The target is an excisionase family DNA binding protein from Deinococcus yavapaiensis KR-236.

Target sequence: MSDGVPNVLSLSVTADVLGVSYETLRGQADRGHVACVQFTPRGKRWVRREEVERLARMLHVIPDFSHAL

Starting antibody Fv, with heavy (HC) and light (LC) chains each numbered sequentially: VH: QVQLQQWGAGLLKPSETLSLTCAVYGGSFSGYYWSWIRQPPGKGLEWIGEIDHSGRTSYNPSLKSRVTISVDTSKNQFSLKLSSVTAADTAVYYCARLDHSDYDFYSDNWGQGTLVTVSS VL: DVVMTQSPLSLPVTPGEPASISCRSSQSLLDSFGINYLDWYLQKPGQSPQLLIYLASNRASGVPDRFSGSGSGTDFTLKISRVEAEDVGVYYCMQRLSTTITFGQGTKVEIK

Predicted starting complex, target first:
Amino acid sequence: MSDGVPNVLSLSVTADVLGVSYETLRGQADRGHVACVQFTPRGKRWVRREEVERLARMLHVIPDFSHAL
Amino acid sequence: QVQLQQWGAGLLKPSETLSLTCAVYGGSFSGYYWSWIRQPPGKGLEWIGEIDHSGRTSYNPSLKSRVTISVDTSKNQFSLKLSSVTAADTAVYYCARLDHSDYDFYSDNWGQGTLVTVSS
Amino acid sequence: DVVMTQSPLSLPVTPGEPASISCRSSQSLLDSFGINYLDWYLQKPGQSPQLLIYLASNRASGVPDRFSGSGSGTDFTLKISRVEAEDVGVYYCMQRLSTTITFGQGTKVEIK
């Protein structure tokens, strides 16, 4: 966490980090396959960095966190 | 294109239970907020409540004691029950699918509306 | 409950001229990430409400650029830069920050 990457990323930024489309990631989140955090009712869904790294391992991709800076 | 179609009885007597169903066509059911909104003739919009994909409900406090919203995911449908109706419950009832605020764009979808009249 | 107050409640307009509608909330709609949970809807005669503006300032898909939204916190404005005959109807602001969604009273826009 000392590399300037935020602890939580939006779904849009997460998709960029993982090299997938927003629609693909959104669909997985809707089906409960992406652990998300909301800070308000109906609010924006955020993905913790640990979950982004888990998804990267599942997809066999190297995450490009430069998209989060 | 996503379409919401709604149906149910349009004429009720006082003390009866209002029951409406909304079906979703051409789009995803999971990952949205499923809402009921009503509008008395000539008046403004009033939110009744919602249910999410996990079955968690939230209701307008003024109606909460009389409202049940439920979902049937196998049919892509959700429903409204409002018990003990009076003439004050006469309104056009809308179902709606509300999105999350995850991205720079947001959309919603509304049913065609169902007029429910409670006789006096 | 978050009370939403619109003004004016009736707005007669001449086609081609600008129009402005105000919405004030009893509580701030701004979250800690700078997002305002305030939407604008238009209900044309005989139709369901349709989304115009979401999160204070973003036009919904297919909404003409003559519609714009602005404001933050408790004070919000919808502007129509050049009113057209198809813009008649009732405009509502809506907040979705709290667990209870609430609407403004509506502003009826009609051609004079």
């Amino acid at each position: 966490m000392s590399d300037g990457v935020p602890n939580v990323l939006s779904l849009s930024v997460t998709a960029d980090v993982l090299g997938v489309s927003y629609e693909t990631l959104r669909g997985q989140a809707d089906r409960g396959h992406v652990a998300c955090v909301q800070f308000t009712p109906r609010g924006k869904r955020w993905v913790r960095r640990e979950e982004v790294e888990r998804l990267a391992r599942m997809l066999h991709v190297i995450p490009d966190f430069s998209h989060a800076l | 294109q996503v379409q919401l179609q709604q149906w149910g009885a349009g004429l009720l007597k006082p003390s009866e239970t209002l029951s409406l169903t909304c079906a979703v066509y051409g789009g995803s059911f999971s990952g949205y907020y499923w809402s009921w909104i009503r509008q008395p003739p000539g008046k403004g919009l009033e939110w009744i409540g919602e249910i999410d994909h996990s079955g968690r409900t939230s209701y307008n406090p003024s109606l909460k004691s009389r409202v049940t919203i439920s979902v049937d995911t196998s049919k892509n449908q959700f429903s409204l029950k409002l018990s003990s109706v009076t003439a004050a419950d006469t309104a056009v009832y809308y179902c709606a699918r509300l999105d999350h605020s995850d991205y720079d764009f947001y959309s919603d979808n509304w049913g065609q509306g169902t007029l429910v009249t409670v006789s006096s | 409950d978050v009370v939403m107050t619109q003004s004016p409640l009736s707005l007669p307009v001449t086609p081609g001229e600008p129009a402005s509608i105000s919405c004030r909330s009893s509580q701030s709609l701004l979250d800690s990430f700078g997002i305002n949970y305030l939407d604008w809807y238009l209900q044309k005669p005989g139709q369901s409400p349709q989304l115009l503006i979401y999160l204070a300032s973003n036009r919904a898909s297919g909404v003409p650029d003559r519609f714009s939204g602005s404001g933050s916190g408790t004070d919000f404005t919808l502007k129509i830069s050049r009113v057209e005959a198809e813009d008649v109807g009732v405009y509502y602001c809506m907040q979705r920050l709290s667990t209870t969604i609430t609407f403004g009273q509506g502003t009826k826009v009609e051609i004079k």

All structures and effects here come from comparing computed predictions, not from measurement.

## Step 1: HC 103

The starting design is the first reference, or best so far. What does aspartate in place of HC Tyr103, in CDR-H3, do?

Result: The predicted effect is positive, and Asp103 is carried forward. Tyrosine rests against target Tyr22, whereas aspartate hydrogen-bonds to target Ser10 and the Ser12 backbone and forms a salt bridge with Lys44. A carboxylate appears to suit these donors and the nearby positive charge.

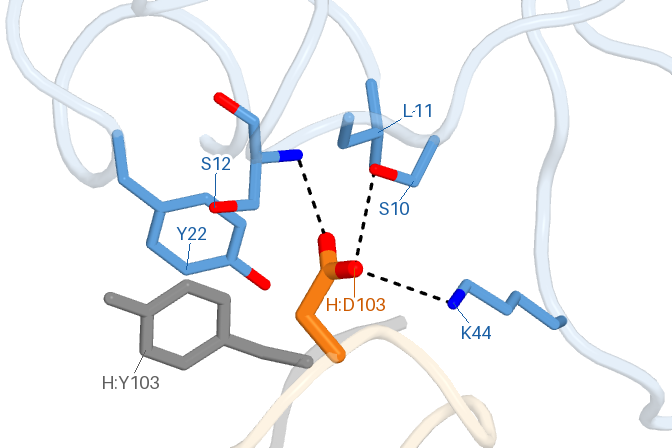
Aspartate (orange) in place of HC Tyr103 (gray), with target Ser10, Ser12, Tyr22 and Lys44 (blue). Here and below, any dashes link polar atoms that lie close in one sampled model; the discussion ignores those that don't recur across predictions.

## Step 2: HC 30

How does asparagine fare in place of HC Ser30, in CDR-H1?

Result: The prediction is essentially unchanged, so serine stays. Both small polar residues only graze Asp30 and Arg31 on a target helix.

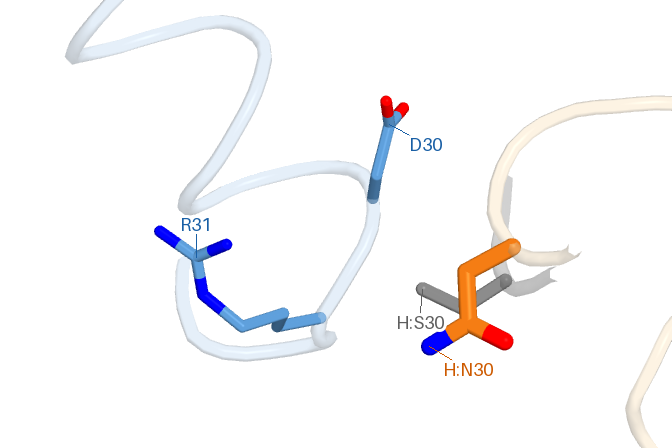
Asparagine in place of HC Ser30, with target Asp30 and Arg31.

## Step 3: LC 101

What follows from serine in place of LC Ile101, in CDR-L3?

Result: A predicted loss. Isoleucine lies against target Arg42, while serine hydrogen-bonds to it, and a backbone bond to Arg42 shifts from LC Thr99 to Thr100. Nonpolar cover for the long arginine side chain seems worth more than another polar link.

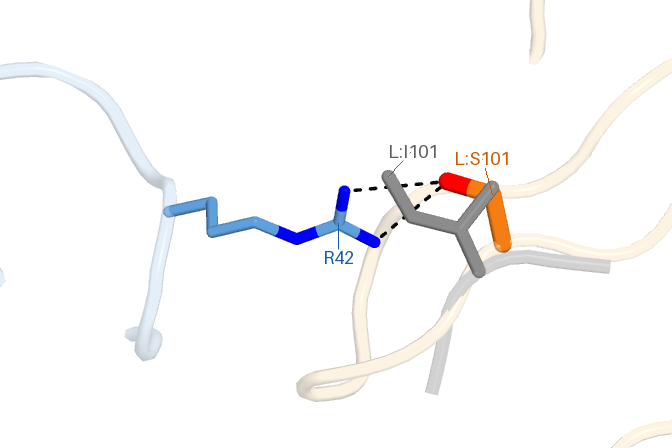
Serine in place of LC Ile101, with target Arg42.

## Step 4: HC 101

What about glycine in place of HC Ser101, in CDR-H3?

Result: The predicted loss is large. Serine bonds to the backbone of target Arg42 and touches Gly43; with glycine, the complex cannot be modelled reliably. Removing the side chain may leave the loop too flexible.

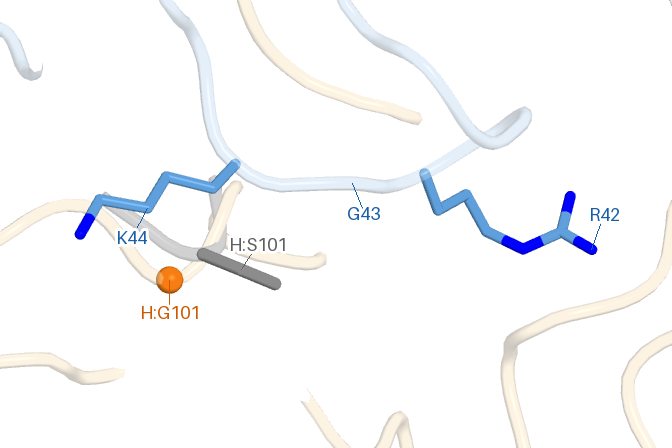
Glycine in place of HC Ser101, with target Arg42, Gly43 and Lys44.

## Step 5: HC 52, 100 and 103

What happens with asparagine in place of HC Asp52 (CDR-H2) and tyrosines in place of HC His100 and Asp103 (CDR-H3)?

Result: The predicted effect is strongly negative, leaving no dependable arrangement. In the reference, Asp52 has no lasting contact, while His100 bonds to target Gln38 and leans on Arg45. Undoing step 1 probably contributes, but the swaps cannot be separated here.

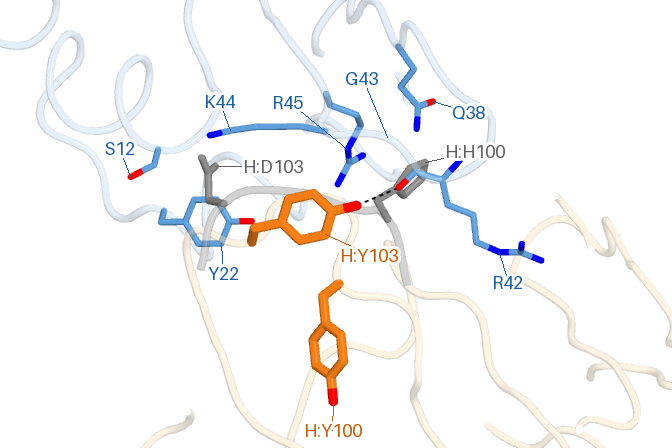
Tyrosines in place of HC His100 and Asp103, with target Ser12, Gln38, Lys44 and Arg45.

## Step 6: HC 33 and 102, LC 31

How do phenylalanine in place of HC Tyr33, glutamate in place of HC Asp102 and asparagine in place of LC Asp31 fare together?

Result: They bring a large predicted loss and an uncertain placement. Phenylalanine lacks the hydroxyl for Tyr33's bond to target Gln38, and glutamate lengthens a side chain that pairs with target Arg26 and Arg45. LC Asp31 only brushes target Thr40. The swaps look conservative, but the first two alter contacts that may need exact geometry.

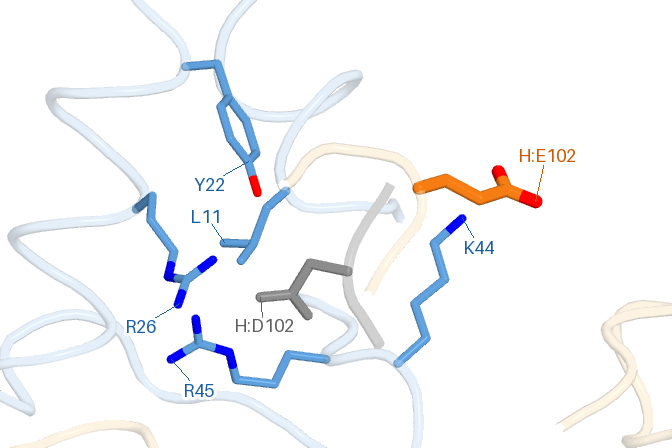
Glutamate in place of HC Asp102, overlaid on the reference, with target Leu11, Arg26 and Arg45.

## Step 7: HC 100

What does glutamate do in place of HC His100?

Result: The predicted effect is strongly negative, and no credible complex emerges. An acid might seem apt beside target Arg45, but HC Asp102 already pairs with that residue, and glutamate has no ring to lay against it.

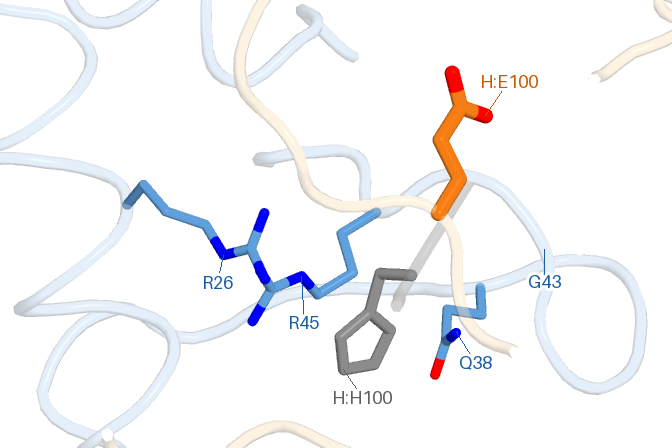
Glutamate in place of HC His100, overlaid on the reference, with target Arg26, Gln38 and Arg45.

## Step 8: HC 100

And tyrosine alone in place of HC His100?

Result: This too is a large predicted loss, with no reliable structure. In this reference, a ring alone is insufficient: the larger tyrosine may not reproduce histidine's fit between target Gln38 and Arg45. This swap could account for step 5 by itself.

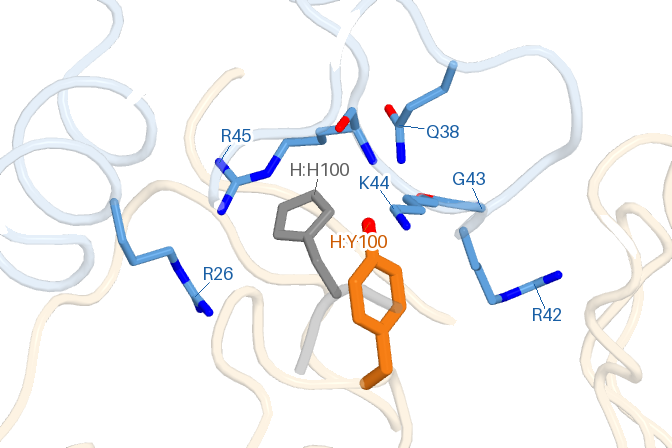
Tyrosine in place of HC His100, overlaid on the reference, with target Gln38 and Arg45.

## Step 9: HC 33, 50 and 101

What comes of phenylalanine in place of HC Tyr33, leucine in place of HC Glu50 and alanine in place of HC Ser101?

Result: A large predicted loss, with the antibody's position unresolved. The swaps remove the groups that bond to target Gln38, the Arg42 side chain and the Arg42 backbone, respectively. Depriving Arg42 of its countercharge is a plausible cause, though not an isolated one.

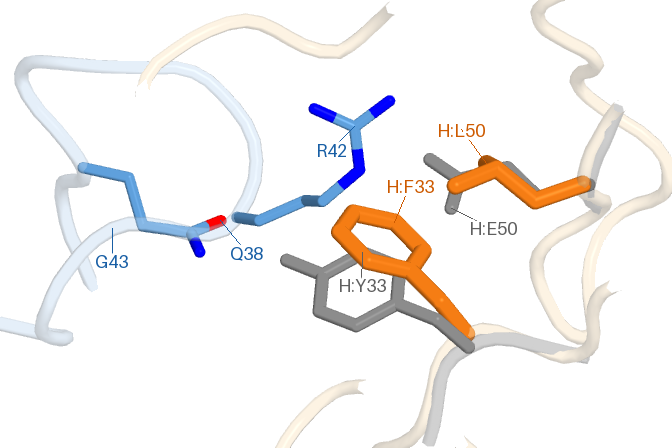
Phenylalanine and leucine in place of HC Tyr33 and Glu50, overlaid on the reference, with target Gln38 and Arg42.

## Step 10: HC 101

How does tyrosine fare in place of HC Ser101?

Result: The predicted effect is positive, and Tyr101 joins the reference. Serine's bond to the target Arg42 backbone proves dispensable, and the ring only skims Arg42, Lys44 and Arg45. Neighbouring HC Asp102 trades its bond to the target Arg45 backbone for bonding and packing with Tyr22. The benefit may therefore come through loop shape, consistent with glycine's loss.

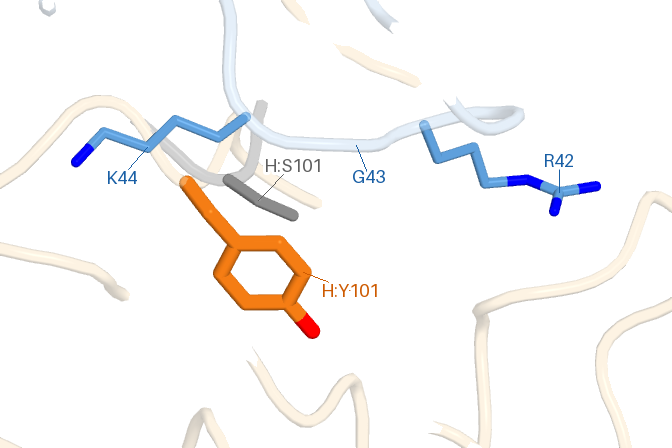
Tyrosine in place of HC Ser101, with target Arg42, Gly43 and Lys44.

## Step 11: LC 33

What does aspartate do in place of LC Phe33, in CDR-L1?

Result: The predicted effect is neutral, and phenylalanine stays. Aspartate gives up target Val8, still touches Phe39 and Trp46, and adds a hydrogen bond to Trp46, while LC Asp31 settles against target Thr40. These changes appear to cancel.

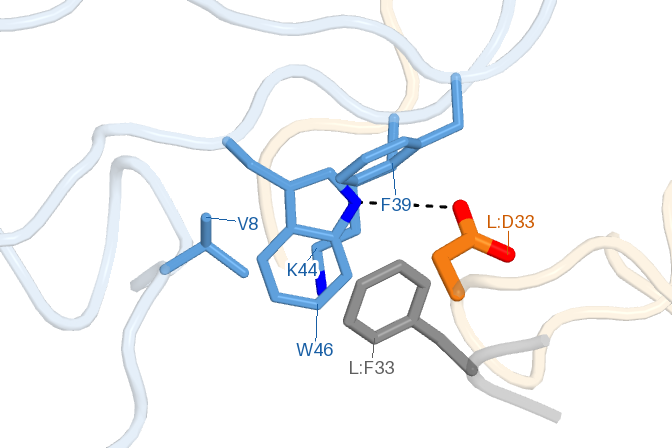
Aspartate in place of LC Phe33, with target Val8, Phe39 and Trp46.

## Step 12: HC 31 and 100, LC 101

What follows from serine in place of HC Gly31, arginine in place of HC His100 and glycine in place of LC Ile101?

Result: Together they give a large predicted loss. Ser31 adds hydrogen bonds to target Arg26 and Asp30, but Arg100 puts positive charge beside target Arg45, and Gly101 abandons target Arg42. HC Tyr33 and Asp102 also lose their bonds to target Gln38 and Tyr22. Repulsion and lost contacts probably outweigh the additions.

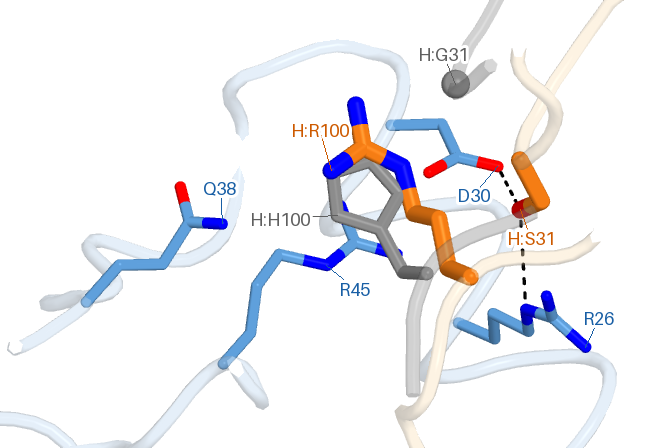
Serine and arginine in place of HC Gly31 and His100, with target Arg26, Asp30 and Arg45.

## Step 13: HC 33

What about leucine in place of HC Tyr33, in CDR-H1?

Result: The predicted effect is strongly negative. Leucine still meets target Arg42 but cannot bond to Gln38, and HC Gly31 loses its backbone bond to target Arg26. A new link from HC Tyr32 to target Asp30 does not compensate. Both tyrosine's hydroxyl and its ring may matter.

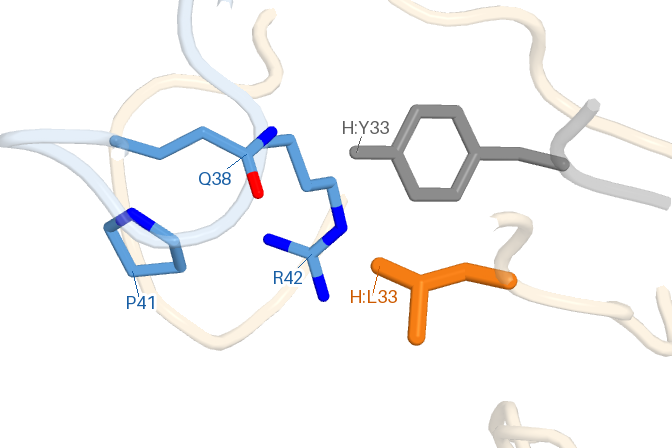
Leucine in place of HC Tyr33, with target Gln38, Pro41 and Arg42.

## Step 14: HC 101, LC 33 and 101

How do serine in place of HC Tyr101, aspartate in place of LC Phe33 and threonine in place of LC Ile101 combine?

Result: The predicted loss is large, and no trustworthy complex forms. Serine reverses step 10, and threonine offers target Arg42 less nonpolar surface, recalling step 3. Aspartate was neutral alone, so the other two are likelier causes.

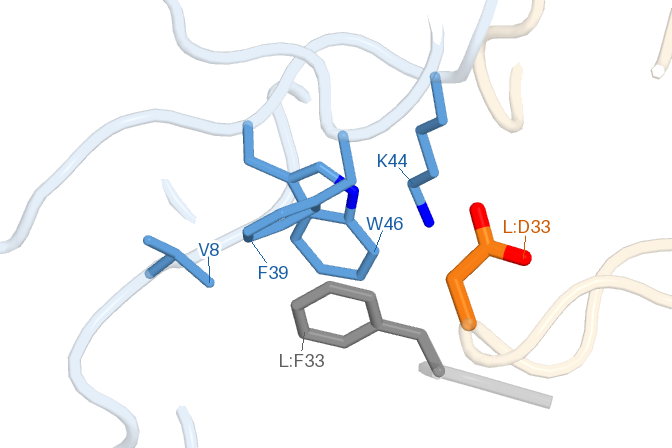
Aspartate in place of LC Phe33, with target Val8, Phe39, Lys44 and Trp46.

## Step 15: HC 58 and 103, LC 31

What happens with tryptophan in place of HC Ser58, tyrosine in place of HC Asp103 and leucine in place of LC Asp31?

Result: A large predicted loss follows. Leu31 gains packing on target Phe39 and Thr40, but Trp58 loses serine's faint contact with Arg42, and Tyr103 forfeits the links to Ser10 and Lys44. HC Tyr33 also releases target Gln38. Step 1 suggests that removing Asp103 explains part of the drop.

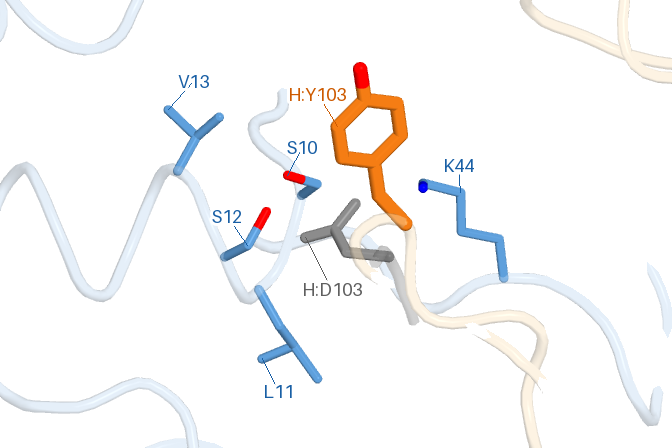
Tyrosine in place of HC Asp103, with target Ser10, Ser12 and Lys44.

## Step 16: HC 30 and 100, LC 97

What comes of tyrosines in place of HC Ser30 and His100, with proline in place of LC Leu97, in CDR-L3?

Result: A predicted gain, and all three are kept. Tyr30 reaches target Arg31, while Tyr100 and Pro97 preserve packing on Arg45 and Thr40. HC His53 and LC Arg96 add bonds to target Asp30 and Arg42, though HC Gly31 and LC Thr99 release Arg26 and Pro41. No single swap can be credited. Tyr100 was a loss in step 8, so its effect seems to depend on context, perhaps the adjacent Tyr101.

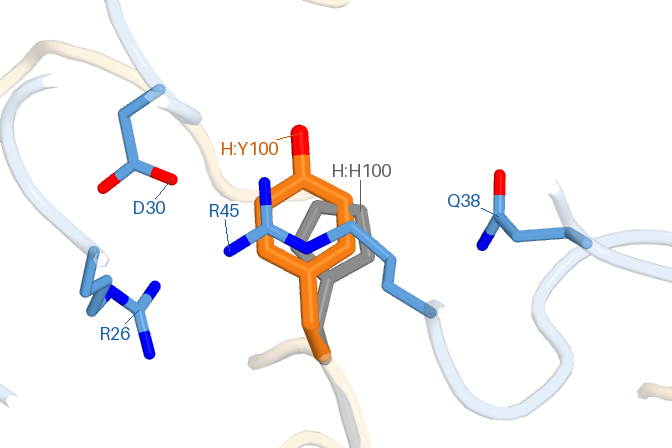
Tyrosine in place of HC His100, with target Arg26, Gln38 and Arg45.

## What the target wants

The best design, a large predicted gain over the start with a confidently modelled interface, carries HC Tyr30, Tyr100, Tyr101 and Asp103 and LC Pro97.

Final sequence: VH: QVQLQQWGAGLLKPSETLSLTCAVYGGSFYGYYWSWIRQPPGKGLEWIGEIDHSGRTSYNPSLKSRVTISVDTSKNQFSLKLSSVTAADTAVYYCARLDYYDDDFYSDNWGQGTLVTVSS VL: DVVMTQSPLSLPVTPGEPASISCRSSQSLLDSFGINYLDWYLQKPGQSPQLLIYLASNRASGVPDRFSGSGSGTDFTLKISRVEAEDVGVYYCMQRPSTTITFGQGTKVEIK

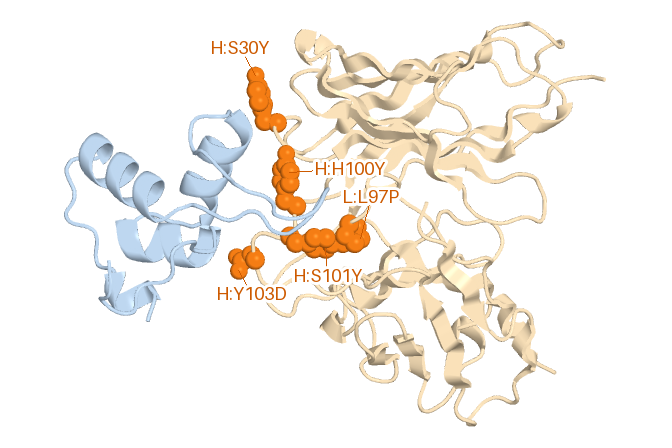
The final complex, with the target pale blue, the antibody pale orange and the changed side chains as orange spheres.

The predictions favor enclosing the target's loop residue Arg42 with an acid at HC 50, nonpolar packing from LC Ile101 and backbone bonds from CDR-L3. HC Tyr33 covers it too, while bonding to target Gln38.

In CDR-H3, they favor aspartates at HC 99 and 102 facing target Arg26 and Arg45, and at HC 103 near target Ser12. Tyrosine suits HC 101, beside target Lys44, while HC 100 takes histidine or, in the final setting, tyrosine against Arg45. At the edges, HC Tyr30 meets target Arg31, and LC 33 accepts phenylalanine or aspartate against Phe39 and Trp46.

The predictions disfavor glycine at HC 101, a charged side chain at HC 100, a smaller one at LC 101 and replacing HC Tyr33.